The target is a Rieske domain-containing protein from Gammaproteobacteria.

Target sequence: MQLIAFESSGHDTVIKTALKYIQMRRGEHGEITFKDMTCQHRGGPLTHGSEDEESVTCPWHGRKTRKCRIPYLDIPYVQNRGAVWVGLQDFQRLIQNV

Starting minibinder sequence: SFKRAKKYAKEFGRALIRAMIRYLNSGKDMAEVIEKAAKKHVREVEKRLEGKELREFKKEVKRISGDYLNMFNEARKKFSKKMFKEILEMMLQ

Predicted structure:
Amino acid sequence: MQLIAFESSGHDTVIKTALKYIQMRRGEHGEITFKDMTCQHRGGPLTHGSEDEESVTCPWHGRKTRKCRIPYLDIPYVQNRGAVWVGLQDFQRLIQNV
Amino acid sequence: SFKRAKKYAKEFGRALIRAMIRYLNSGKDMAEVIEKAAKKHVREVEKRLEGKELREFKKEVKRISGDYLNMFNEARKKFSKKMFKEILEMMLQ
Repeated sequence: MQLIAFESSGHDTVIKTALKYIQMRRGEHGEITFKDMTCQHRGGPLTHGSEDEESVTCPWHGRKTRKCRIPYLDIPYVQNRGAVWVGLQDFQRLIQNV
Repeated sequence: SFKRAKKYAKEFGRALIRAMIRYLNSGKDMAEVIEKAAKKHVREVEKRLEGKELREFKKEVKRISGDYLNMFNEARKKFSKKMFKEILEMMLQ
């Protein structure tokens, strides 16, 4: 397990691990959620796909995933005064921090 | 602006983090290590602040204590002692 620190910035961060594209999002009440934005077909990044009201289209092969079916991940984290520390497996890089 | 109160509150937060690290290293009772260090720090600030500045400092202490103790209790459930000490050390940098 790798410990990755995030400073108090943007609402959305995209984390690449060996097997997953993870969207980390801060809610209105400060809660942190993690969504598995990995396309079930071949592992493509739903975070970089086109989006309509109900679905996201993976940019690799055009498969649609309904937003309501995008799973949440149970990733351990703590936060204090805006900063967040997240425990990740096989962390590679941050793709987006907005 | 309460510049002095904010400065002392920041120092209080750092003192609390150091006490948490000492607690994790020592295996002693949490109240003996953490609460004693917090009370000692507040008494020292009471020698230097008064009036509105002291009231603002004490208000910030309540907020910081709540935030840090909530974080401490949650982190103990989610991370190993070794990883939690790393978090606390990163907060001091």

All structures are computed models of the complex, and the binding outcomes are predicted from them rather than measured.

## Step 1: M71W, F79M, E86W

If M71W, F79M and E86W are introduced into the binder, predicted binding is greatly impaired. In the starting design, M71 on helix 3 rests against target V78 and N80, loop residue F79 against target M1, L3, P76, Y77 and V78, and E86 on helix 4 against target L3. The variant cannot be placed reliably, and no single swap can be blamed. The starting design remains the parent, meaning the best design so far.

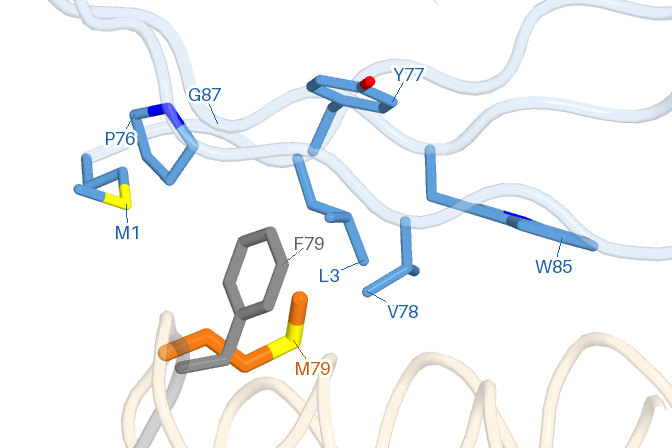
F79M overlaid on the parent's pose near target M1, L3, P76, Y77 and V78, with the old side chain gray, the new one orange and target residues blue. The close-ups each come from a single predicted structure, whose polar contacts are dashed; a bond that most other predictions lack is treated as absent in the text.

## Step 2: M71Y

With M71Y alone, the modelled interaction is strongly disfavoured. The variant has no dependable binding mode, which suggests that a rigid aromatic ring fits poorly where flexible methionine lies against target V78 and N80.

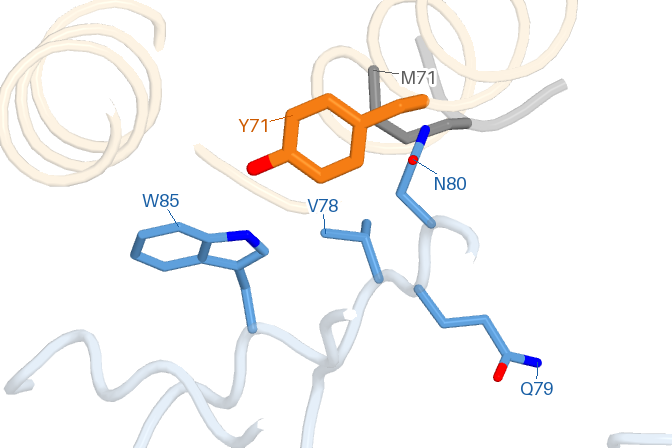
M71Y beside target V78, Q79, N80 and W85.

## Step 3: Y68H, K78F, I87V

The binder takes Y68H, K78F and I87V; predicted affinity falls far below the parent's. In the parent, Y68 contacts target N80 and R81, K78 hydrogen-bonds to the backbone of target Y77, and I87 meets target L3, V78 and W85. The variant's placement is uncertain, and the effects of the swaps cannot be separated.

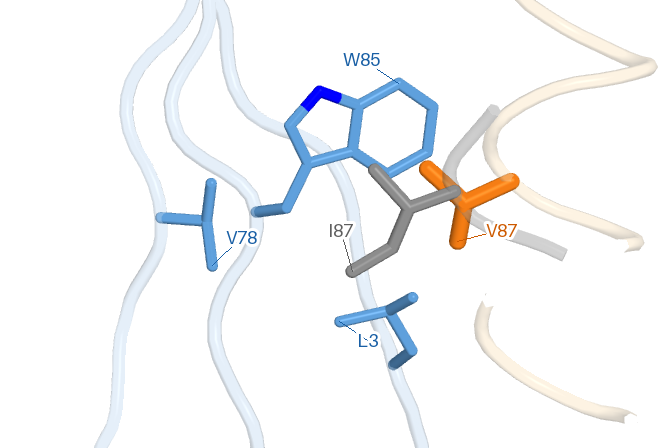
I87V beside target L3, V78 and W85.

## Step 4: E74I, F79L, E86D

Computed affinity after E74I, F79L and E86D is sharply reduced. Binder E74 has no consistent target contact, while the other swaps shrink side chains that both reach target L3. Lost packing is plausible, but there is no trustworthy complex to confirm it.

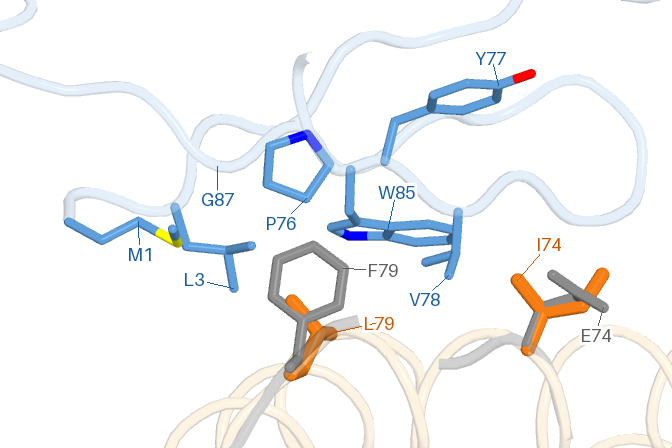
F79L and E74I overlaid on the parent's pose, with target M1, L3, P76, Y77, V78, W85 and G87.

## Step 5: K78G

If K78G is introduced, binding is expected to be severely impaired. The variant finds no well-defined position on the target. Glycine may forfeit the hydrogen bond to the backbone of target Y77, and its flexibility may also loosen helix 3.

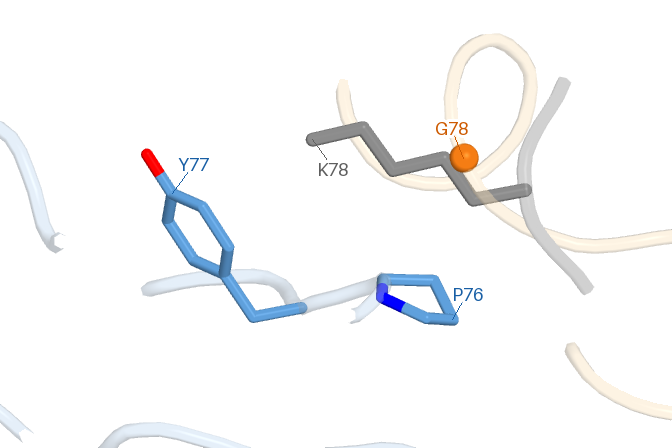
K78G beside target P76 and Y77.

## Step 6: I64A

With I64A, the predicted interaction is favoured. Both side chains at this helix 3 position only graze target R81, and elsewhere binder I87 loses its contact with target V78. These contacts do not explain the gain. I64A is carried forward.

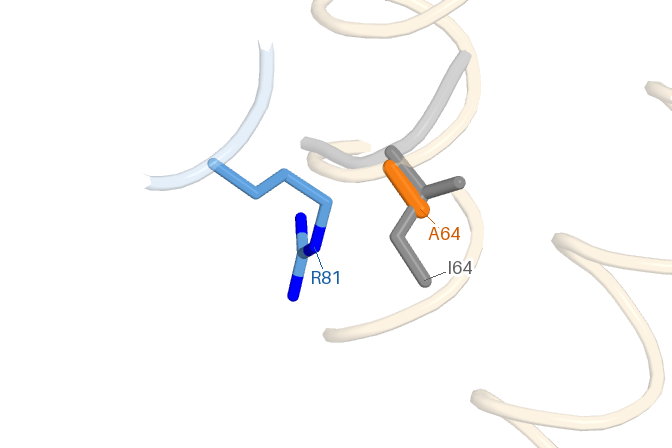
I64A beside target R81.

## Step 7: M83A

The binder takes M83A; modelled affinity rises above the parent's. On helix 4, methionine leans on target M1 and L3, whereas alanine only brushes L3. Binder M90 gains a contact with target L3, so the helix may settle differently against that strand. The parent now carries I64A and M83A.

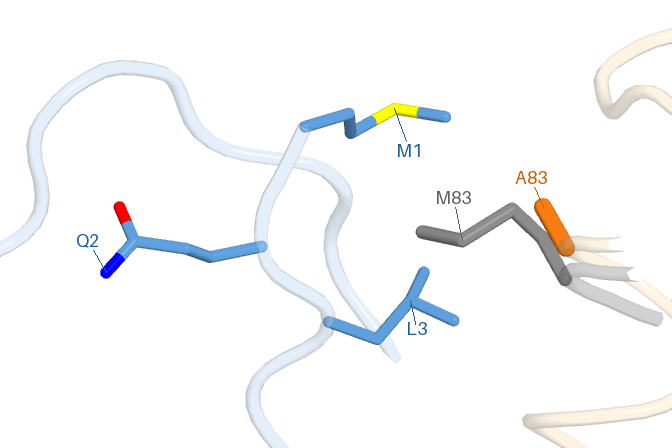
M83A beside target M1, Q2 and L3.

## Step 8: R63A, F79D, I87V

Predicted affinity after R63A, F79D and I87V is greatly reduced. In the parent, R63 scarcely reaches target R81, I87 contacts target L3 and W85, and F79 occupies a largely nonpolar patch. A charged aspartate would probably be costly in that patch, but the variant has no reliable placement and the swap is not isolated.

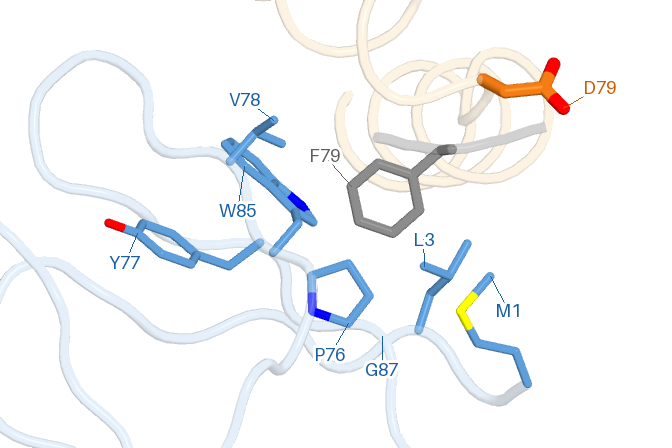
F79D overlaid on the parent's pose, with target M1, L3, P76, Y77, V78, W85 and G87.

## Step 9: A64I

If A64I restores the original isoleucine, computed binding is heavily impaired. Position 64 still only skims target R81, but binder D67 loses its packing and salt bridge with that arginine, and binder K78 loses its hydrogen bond to target Y77. The cost in this background therefore seems indirect. The parent keeps A64.

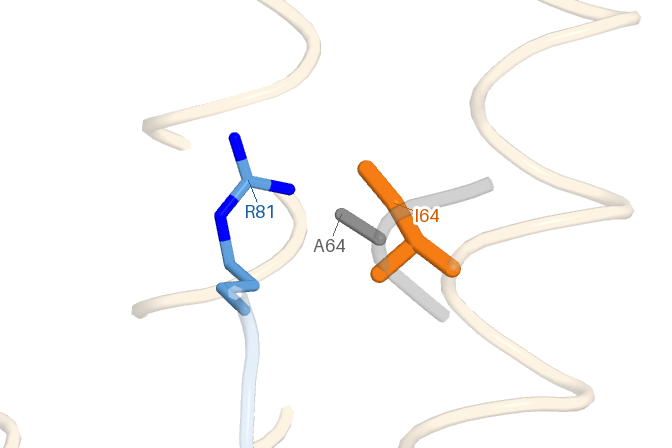
A64I beside target R81.

## Step 10: R63E, A64I, F72Y

With R63E, A64I and F72Y together, the modelled interaction is favoured. Binder positions 63 and 64 stay at the fringe of target R81, and neither residue at 72 holds a steady target contact. Binder Y68 loses its packing with target R81, as does binder A75 with target V78.

Replacing a positive charge with a negative one near target R81 could help, although no new salt bridge appears and no swap can be credited alone. Comparison with step 9 suggests that the effect of I64 depends on the surrounding sequence. All three swaps join M83A in the parent.

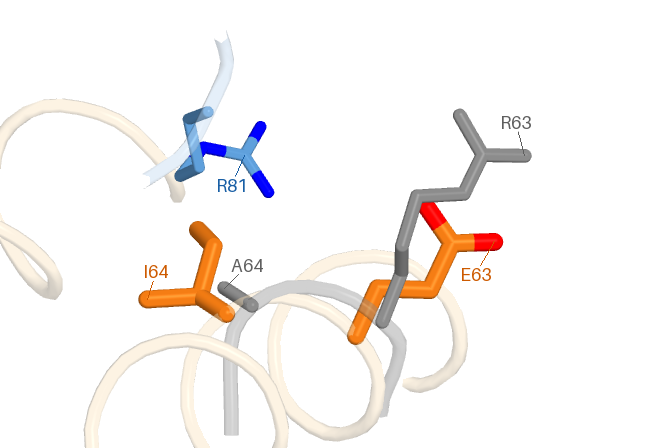
R63E and A64I beside target R81.

## Step 11: M90V

The binder takes M90V; expected affinity drops far below the parent's. Methionine reaches from helix 4 to target L3 and W85, while valine keeps no lasting contact. The short, branched side chain probably cannot span the distance to this hydrophobic surface.

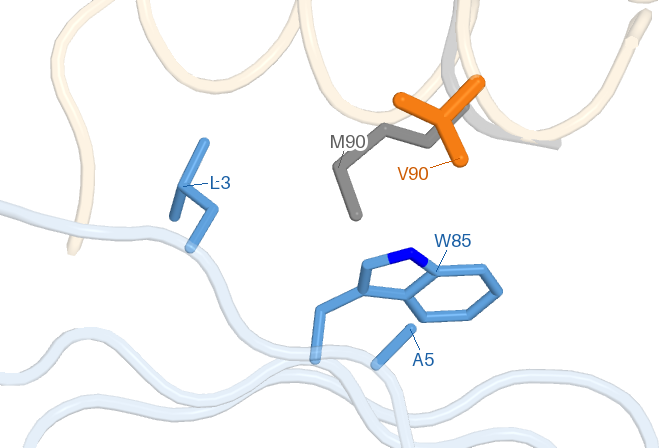
M90V beside target L3, A5 and W85.

## Step 12: E86K

Predicted affinity after E86K is essentially unchanged. Both residues lie against target L3, which suggests that the contact uses the aliphatic stem of the side chain, whatever its charge. The parent keeps E86.

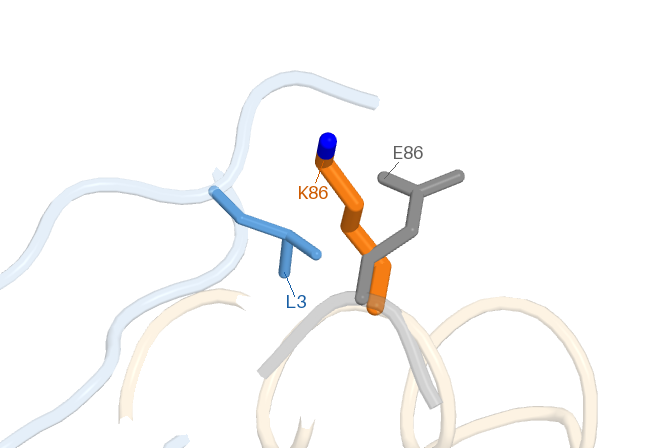
E86K beside target L3.

## Step 13: F79M

If F79M is introduced alone, modelled binding is severely impaired. The parent's phenylalanine nestles among target M1, L3, P76, Y77, V78 and G87, while the variant cannot be positioned with confidence. Methionine is also nonpolar, so hydrophobicity alone appears insufficient here.

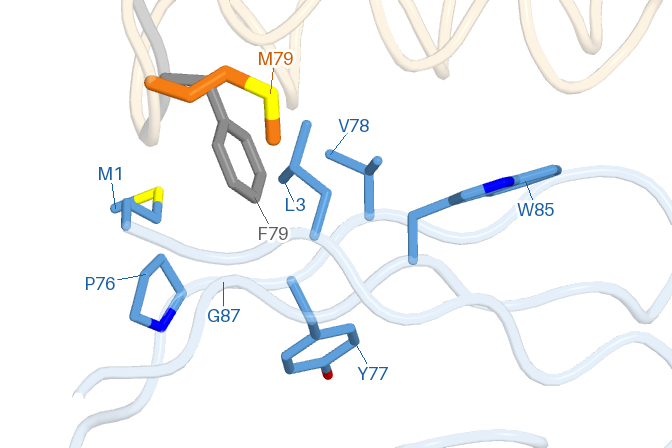
F79M overlaid on the parent's pose, with target M1, L3, P76, Y77, V78, W85 and G87.

## Step 14: Y68Q, K78W, M91L

With Y68Q, K78W and M91L, the predicted interaction is strongly disfavoured. In the parent, Y68 contacts target N80, K78 hydrogen-bonds to target Y77, and M91 rests on target W85. No dependable complex emerges. This agrees with the other replacements of K78, although either accompanying swap may contribute.

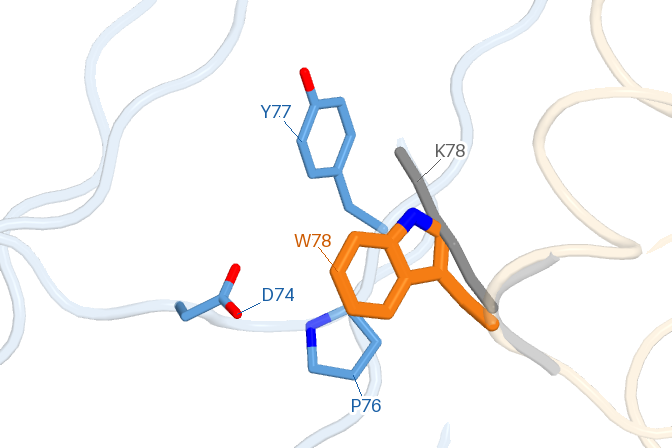
K78W beside target D74, P76 and Y77.

## Step 15: A83H

The binder takes A83H; computed affinity roughly matches the parent's. Alanine hardly reaches target L3, whereas histidine sits against target M1. The added contact brings no evident benefit, and the parent keeps A83.

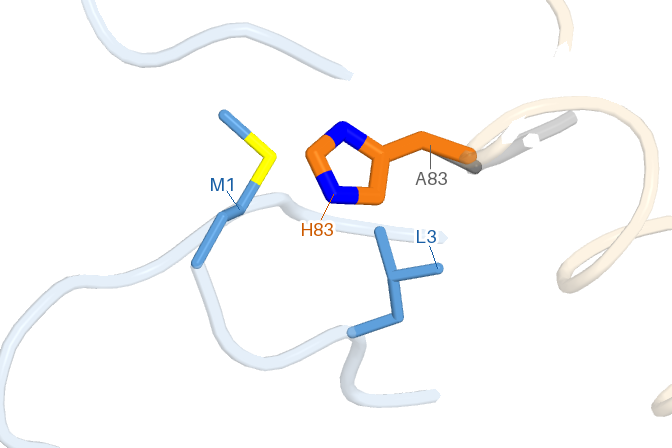
A83H beside target M1 and L3.

## Step 16: F79Y

Expected affinity after F79Y is sharply reduced. Tyrosine adds only a hydroxyl, yet the variant has no settled binding mode. The site around target L3, P76 and V78 may lack either room or a hydrogen-bond partner for that group. The parent keeps F79.

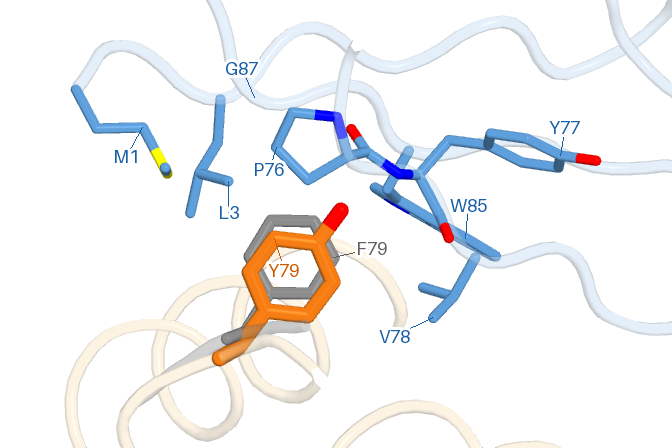
F79Y overlaid on the parent's pose, with target M1, L3, P76, Y77, V78, W85 and G87.

## Overall best design

The best design comes from step 10 and is predicted to bind far better than the start. It differs by R63E, F72Y and M83A, with position 64 back at isoleucine.

Final sequence: SFKRAKKYAKEFGRALIRAMIRYLNSGKDMAEVIEKAAKKHVREVEKRLEGKELREFKKEVKEISGDYLNMYNEARKKFSKKAFKEILEMMLQ

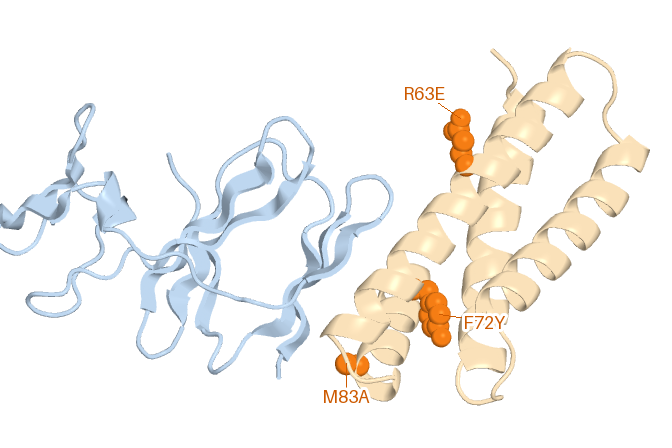
The whole final complex, with the target pale blue, the binder pale orange and the side chains changed by R63E, F72Y and M83A as orange spheres.

## What the predictions favour

The predictions favour a binder that covers the nonpolar strand surface around target L3, V78 and W85. The clearest preference is for phenylalanine at binder loop position 79. Long, flexible methionines suit binder position 71, against target V78 and N80, and position 90, against target L3 and W85. Binder Y68, I87 and M91 add packing, although none is tested alone.

Polar contacts complete the interface. Binder K78 hydrogen-bonds to the backbone of target Y77, and binder D67, which is never varied, forms a salt bridge with target R81. There is more freedom at binder position 86, which accepts glutamate or lysine, and at 83, where alanine is preferred to methionine and histidine does about as well as alanine.

The models argue against methionine or tyrosine at binder position 79, bulky aromatics at 71, valine at 90 and replacement of K78. Isoleucine at 64 calls for care, since it fares worse than alanine as a single swap but is accommodated alongside R63E and F72Y.